# A nanobody against PTS system transporter subunit IIB

The surface this nanobody covers is strongly acidic: a strand rich in glutamates lies beside a helix bearing further carboxylates and ending in methionines. It belongs to PTS system transporter subunit IIB from Actinomycetes, possibly one domain of the full protein. All structures and binding effects described here are computed predictions, not measurements.

Target sequence: MASKAEKIVAGLGGLDNIEEIEGCITRLRTEVNDPELVDEAALKAAGAHGVVKMGTAIQVVIGTDADPIAAEIEDMM

Starting nanobody: EVQLVESGGGLVQPGGSLRLSCAASGFSSDRYNMAWFRQAPGKEREGVSGINIRNGNTYYADSVKGRFTISSDNAKNTVYLQMNSLRPEDTAVYYCARTEKVRRRSLDTSYFAYWGKGTLVTVSS

Computed backbone of the complex, before any changes:
């Protein structure tokens, strides 16, 4: 069974699409290579409350587990 | 102040081996990547190998896979490049580099914020 972090990585277009990531309170602040690979529906299914896209900058509103999820994703990188 | 100091370069015959070291100082975190790059005369700087310091994941340029090994000794803040089966085309100045934070596995120079001065490796008869 895929973890919440793994589902979020998939929704962001896979590890190769994630340039950088950090947690910020309730948000994952990410930079992606190709924003067209970002699947908002998959991110919401993974538990995101919202997704904000500003070019290649993608913010995923995930809740108070943002910091541990960002750390898990960094550990995959 | 972040400093990266390479050592271990020298002259070696084709088929030989060298081990490069990169001593890092001025860091307080283990959340970053380190990499080796090289630049031969008249050529662009190219990526050789990288490592995520925290998790130990390694990656390599196709031209060096199976011959070069990157490793780290985090207790000594040192990264190594073991170079085996050296060829004349491996002749270059080798640079150690570090990202500001964890980045995707990439040997794009733009990801790397800190650079050493380089160490010369010459592979020749």
């Amino acid at each position: 069974m895929a973890s919440k972090a793994e589902k979020i990585v998939a929704g962001l277009g896979g590890l190769d699409n994630i340039e950088e990531i950090e947690g910020c309170i309730t948000r994952l602040r990410t930079e992606v290579n190709d924003p067209e690979l970002v699947d908002e529906a998959a991110l919401k299914a993974a538990g995101a409350h919202g997704v904000v896209k500003m070019g290649t900058a993608i913010q995923v509103v995930i809740g108070t587990d943002a910091d541990p999820i960002a750390a898990e994703i960094e550990d995959m990188m | 102040e972040v400093q990266l100091v390479e050592s271990g370069g020298g002259l070696v015959q084709p088929g030989g081996s060298l081990r490069l070291s990169c001593a890092a100082s001025g860091f307080s975190s283990d959340r970053y990547n380190m990499a080796w790059f090289r630049q031969a005369p008249g050529k662009e700087r190219e990526g050789v190998s990288g490592i995520n310091i925290r998790n130990g994941n390694t990656y390599y340029a196709d031209s060096v896979k199976g011959r070069f090994t990157i490793s780290s000794d985090n207790a000594k803040n040192t990264v190594y490049l073991q170079m085996n089966s050296l060829r004349p085309e491996d002749t270059a100045v080798y640079y150690c580099a570090r990202t500001e934070k964890v980045r995707r596995r990439s040997l794009d120079t733009s990801y790397f914020a800190y650079w050493g001065k380089g160490t010369l490796v010459t592979v020749s008869s």

Numbering runs sequentially along each chain, without an antibody scheme. Swaps are always in the binder, and each design is built from and compared with the baseline, the best design so far.

## The helix end and the acidic strand

What happens with glycine in place of Asn52, arginine in place of Asn55 and glutamate in place of Arg105? Both CDR2 asparagines hydrogen-bond to the target's backbone at Met77, Asn55 also at Asp75, while Arg105 in CDR3 only grazes the target's Met76 and Met77.

The design scores below the starting baseline. No reliable pose emerges, so lost hydrogen bonds and added acid are only possible causes.

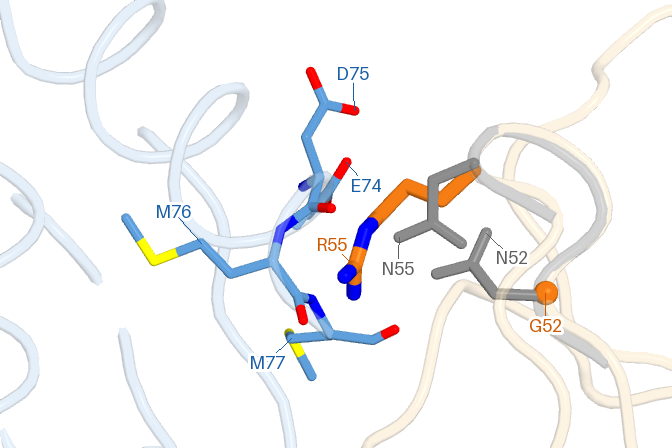
Arginine for Asn55 and glycine for Asn52, laid onto the earlier pose near target Glu74 to Met77, with old side chains gray, new ones orange and target residues blue. Each close-up shows one of several predicted models, with close polar atoms joined by dashes; the discussion ignores those that don't recur across predictions.

How does CDR3 respond to phenylalanine in place of Lys101 and lysine in place of Arg104? Lys101 forms salt bridges with the target's Glu20 and Glu22. Arg104 rests against the target's Ile18 and Glu19, holding the latter through both charge and backbone.

Predicted affinity is far higher, and this becomes the baseline. Phe101 lies against both glutamates, while Lys104 keeps the Glu19 bonds and adds a hydrogen bond to the target's Asp16 backbone. In CDR1, Arg31 gains the target's Asp67 and Ala71. Better overall seating may explain the gain, but neither swap can be credited alone.

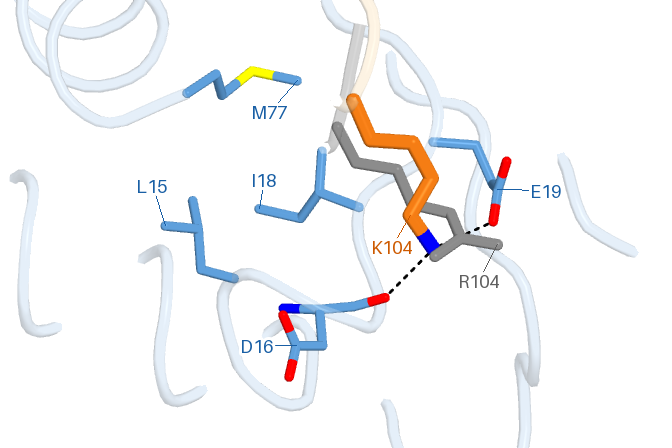
Lysine for Arg104, near target Asp16, Ile18 and Glu19.

## CDR2 and CDR3 across the site

Does it matter if lysine stands in place of Arg54? This CDR2 arginine lies against the target's Ala71 and Glu74 and pairs with the charges of Glu74 and Asp75.

The design comes out far behind in the prediction. The lysine only brushes Ala71 and Asp75, and the binder's Arg31 loses some helix contacts. In this setting, arginine's broad charged tip seems better able to span two carboxylates.

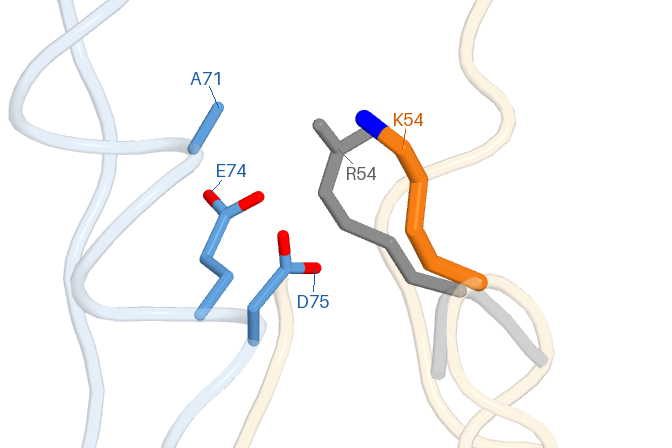
Lysine for Arg54, beside target Ala71, Glu74 and Asp75.

What about serine in place of Arg54, glutamate in place of Val102 and glutamine in place of Tyr111? Arg54 holds the helix, and Tyr111 hydrogen-bonds to the target's Glu19. Val102 pairs backbones with the target's Ile21 and nestles against Glu74 and Met77.

This scores far below the baseline, with no dependable pose. Removing a positive charge while placing an acid near Glu74 plausibly causes repulsion.

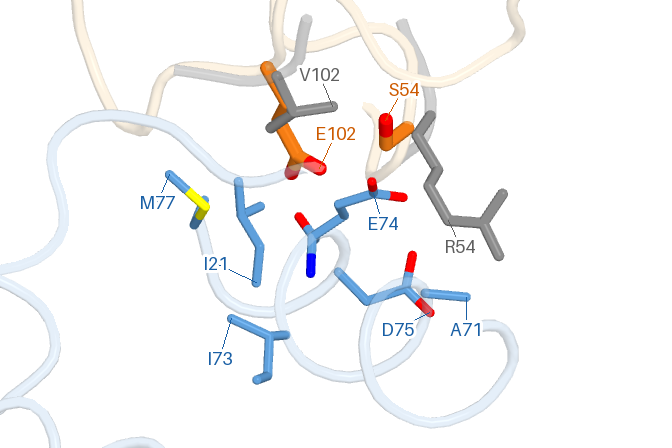
Glutamate for Val102 and serine for Arg54, laid onto the earlier pose near target Ile21, Glu74, Asp75 and Met77.

What follows from glycine in place of Phe101 and proline in place of Ala113? The ring covers the target's Glu20 and Glu22, whereas Ala113 has no lasting contact.

Predicted affinity is lower. Neither new residue holds the target, and the binder's Val102 loses its backbone bond to the strand. Lost packing or an altered loop shape could be responsible.

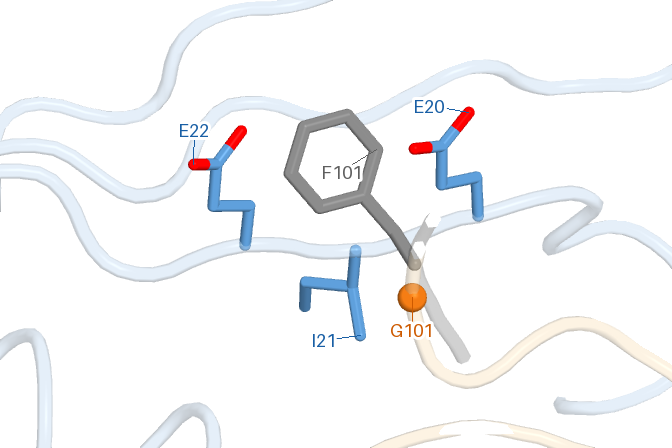
Glycine for Phe101, beside target Glu20, Ile21 and Glu22.

How does a design fare with alanine in place of Arg54, tyrosine in place of Phe101 and threonine in place of Arg105? The first two positions contact the helix and strand respectively, and Arg105 just skims the target's Met77.

It falls far behind in the prediction. Tyr101 keeps the ring's contacts and adds the target's Arg29, and Thr105 still skims Met77. Ala54, however, hardly reaches the target's Asp75, and the binder's Arg31 releases Asp67, suggesting that the trouble lies at the helix.

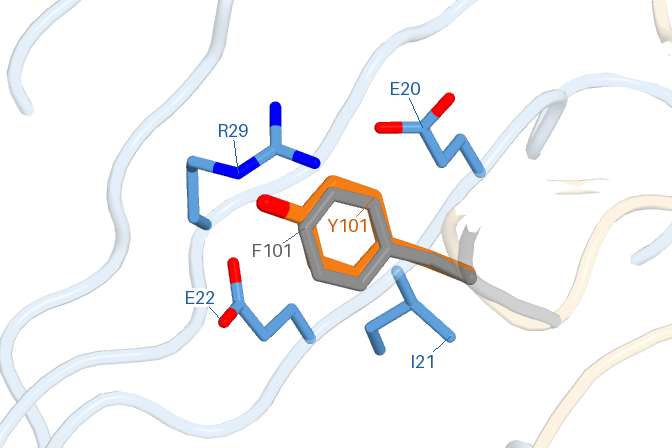
Tyrosine for Phe101, near target Glu20, Glu22 and Arg29.

What results from tyrosine in place of Arg31, lysine in place of Phe101 and arginine in place of Lys104? Arg31 bridges the target's Asp67 and Glu74, Phe101 covers the strand, and Lys104 bonds to the target's Asp16 and Glu19.

Predicted affinity is far lower, and the pose is uncertain. Two swaps undo the earlier gain and the third removes salt bridges, so the share belonging to Tyr31 is unknown.

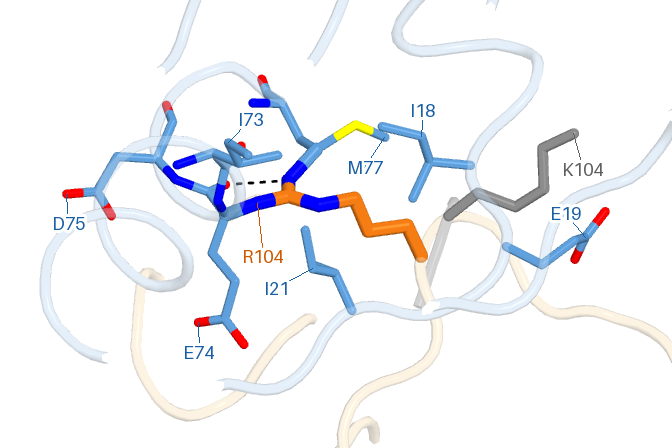
Arginine for Lys104, with target Ile18, Glu19, Glu74 and Met77.

What do arginine in place of Asn52, valine in place of Arg54 and arginine in place of Lys104 do together? Asn52 now hydrogen-bonds to the target's Glu74 backbone, Arg54 pairs with the helix acids, and Lys104 holds the target's Glu19.

The design scores far below the baseline and finds no trustworthy pose. Net charge is unchanged, which suggests that the placement of side chains matters.

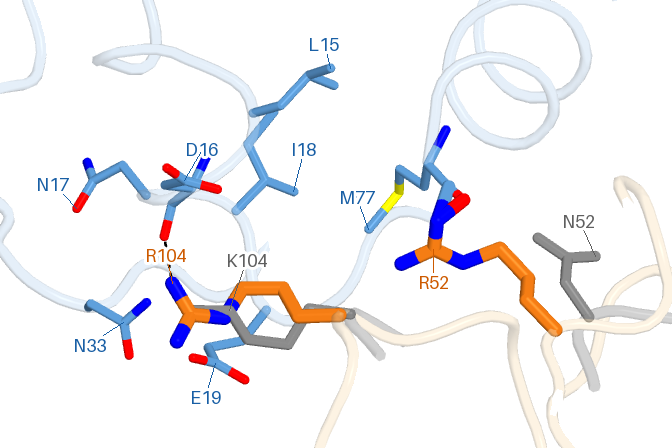
Arginine for both Lys104 and Asn52, with target Asp16, Ile18, Glu19 and Met77.

How does the interface take tryptophan in place of Arg54 and tyrosine in place of Arg103? Arg54 forms salt bridges on the helix, and Arg103 forms one with the target's Glu20.

The prediction puts it far behind, without a credible pose. Two bulky neutral rings may fit poorly, though their effects cannot be separated.

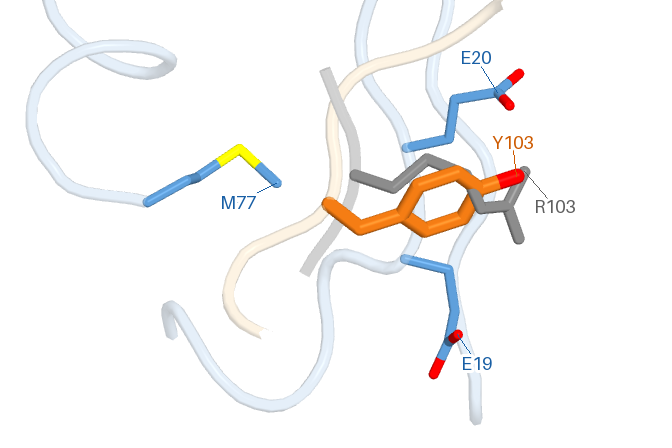
Tyrosine for Arg103, laid onto the earlier pose near target Glu19, Glu20 and Met77.

And tryptophan in place of Arg54 with aspartate in place of Tyr111? The arginine pairs with the target's Glu74 and Asp75, and the tyrosine hydrogen-bonds to its Glu19.

This scores below the baseline, which stands. Trp54 rests on Glu74 and bonds to its backbone but cannot form salt bridges. Asp111 makes no stable contact, as might be expected of an acid near Glu19.

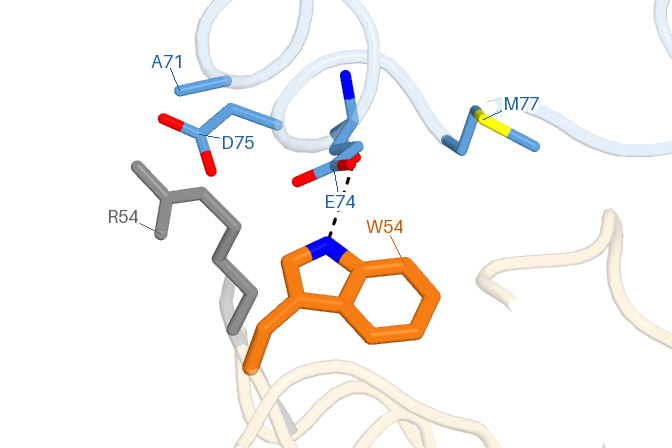
Tryptophan for Arg54, beside target Ala71, Glu74 and Asp75.

## Around Glu20 and the helix

What is the effect of isoleucine in place of Arg103? The arginine both lies against the target's Glu20 and pairs with its charge.

Predicted affinity is higher, making this the new baseline. Ile103 keeps the packing without the salt bridge, and the binder's Lys104 loses its bond to the target's Asp16. These contacts do not explain the gain; perhaps a compact, branched side chain steadies the loop.

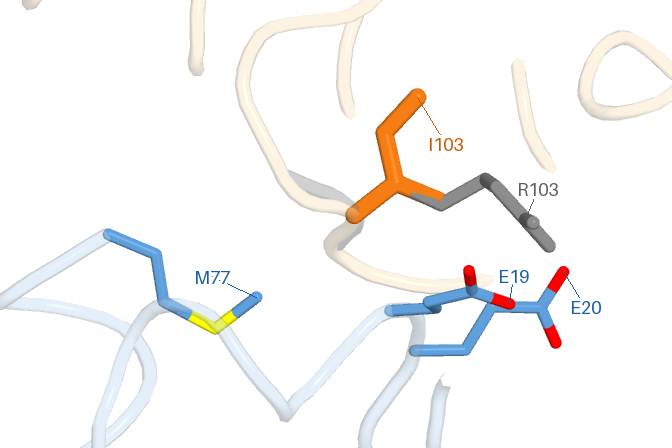
Isoleucine for Arg103, near target Glu19, Glu20 and Met77.

Where do isoleucine in place of Asn52 and leucine in place of Ile103 lead? Asn52 bonds to the target's Glu74 backbone, and Ile103 leans on its Glu20.

The design ends up far behind in the prediction, with no convincing pose. Isoleucine lacks asparagine's hydrogen-bonding amide, a plausible cause, but leucine's different branching may also matter.

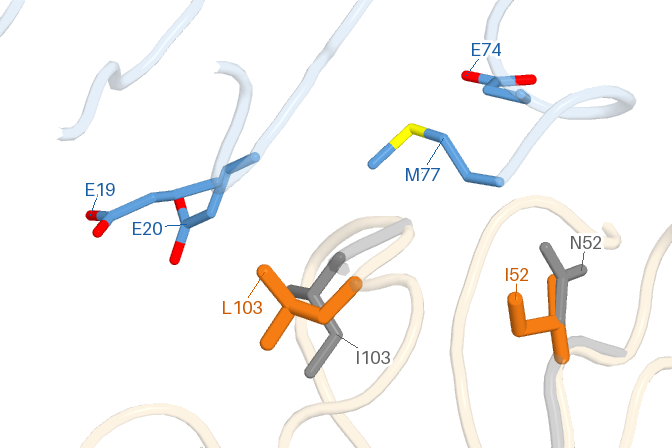
Leucine for Ile103 and isoleucine for Asn52, laid onto the earlier pose near target Glu20, Glu74 and Met77.

What comes of lysine in place of Arg54, histidine in place of Asn57 and lysine in place of Tyr111? Arg54 pairs with the target's Glu74 and Asp75, Asn57 grazes its Met77, and Tyr111 now rests on its Glu20.

The design scores above the baseline and replaces it. On the target, Lys54 bonds to the Ala71 backbone and pairs with Asp75, His57 bonds to the Met77 backbone, and Lys111 pairs with Glu19. Since Lys54 alone did poorly earlier, its value probably depends on the other swaps, including the inherited Ile103.

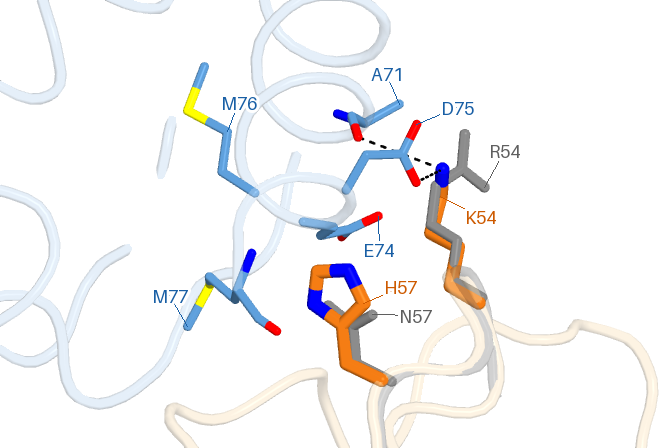
Lysine for Arg54 and histidine for Asn57, near target Ala71, Asp75 and Met77.

## CDR3 and its surroundings

What does lysine in place of Glu100 change? This CDR3 glutamate has no persistent contact with the target.

It comes out ahead in the prediction and is carried forward. Lys100 makes no lasting contact either, so the likely benefit is longer-range attraction to the acidic surface.

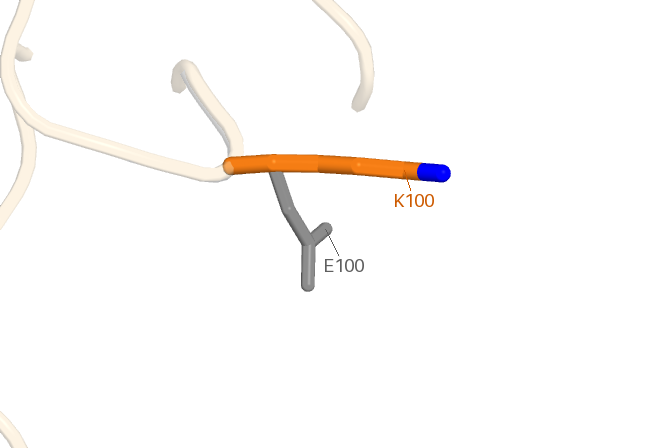
Lysine for Glu100, with no target residue close enough to draw.

What about glycine in place of Asn52, histidine in place of Val102 and valine in place of Ile103? Asn52 bonds to the target's Glu74 backbone, Val102 touches its Ile21, Glu74 and Met77, and Ile103 meets its Glu20.

Predicted affinity is lower. His102 and Val103 preserve those contacts, and the histidine adds a bond to the Glu74 backbone. Gly52 loses touch, however, and the binder's Lys54 lets go of Ala71 and Glu74, hinting at a loosened CDR2.

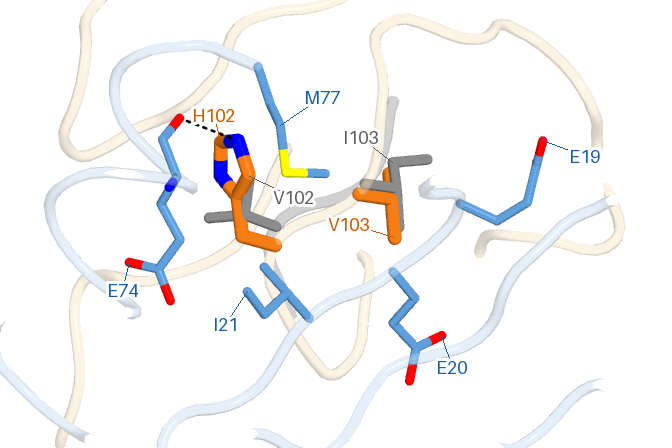
Histidine for Val102 and valine for Ile103, near target Glu20, Ile21, Glu74 and Met77.

How does methionine in place of Phe101 compare? The ring now covers the target's Glu20, Glu22 and Arg29.

The design scores below the baseline. Met101 touches both glutamates but misses Arg29, suggesting that a flat, rigid ring covers this strand better than a flexible chain.

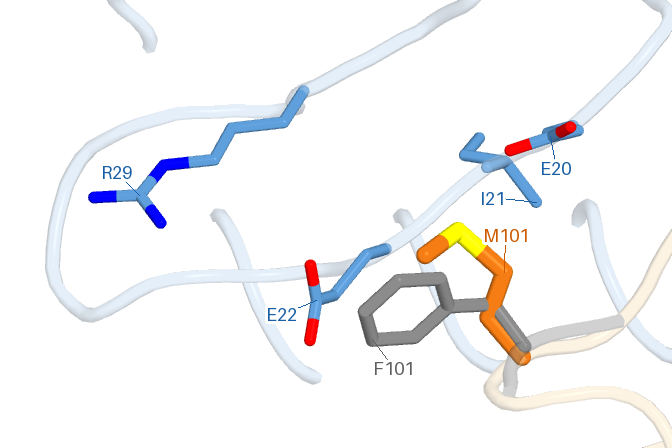
Methionine for Phe101, beside target Glu20, Glu22 and Arg29.

## What the surface asks of a binder

The best design is the one that introduced Lys100, and it also carries Lys54, His57, Phe101, Ile103, Lys104 and Lys111. Its predicted affinity is far higher than the starting nanobody's, and its modelled interface is confident.

Best design: EVQLVESGGGLVQPGGSLRLSCAASGFSSDRYNMAWFRQAPGKEREGVSGINIKNGHTYYADSVKGRFTISSDNAKNTVYLQMNSLRPEDTAVYYCARTKFVIKRSLDTSKFAYWGKGTLVTVSS

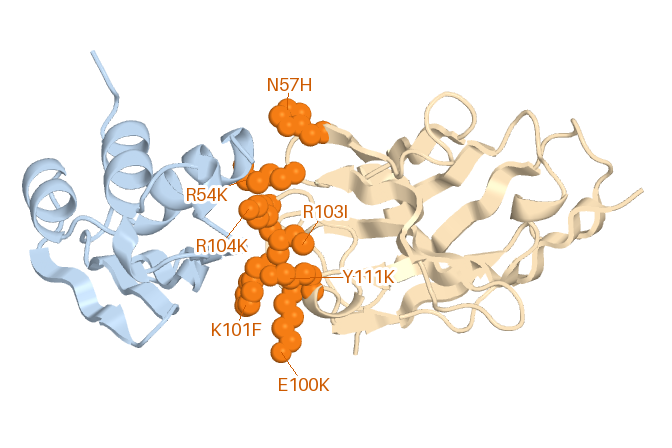
The whole final complex, with the target pale blue, the binder pale orange and side chains that differ from the start as orange spheres.

Along the target's helix, the predictions favor positive side chains: binder Arg31 facing Asp67 and Glu74, and arginine or, in suitable company, lysine at position 54 facing Asp75. The binder's Asn52 and Asn55 supply small polar groups for the helix backbone.

Along the target's strand, they favor packing in the middle and charge at the edge. Binder Phe101 covers Glu20, Glu22 and Arg29, Val102 pairs backbones with Ile21, and Ile103 does better than arginine against Glu20. The binder's Lys104 and Lys111 meet Glu19, while Lys100 appears to help from a distance.

The predictions discourage methionine at binder position 101. They also weigh against added acids, neutral residues at 54 and replacing Asn52, although those swaps were only tried in combination with others.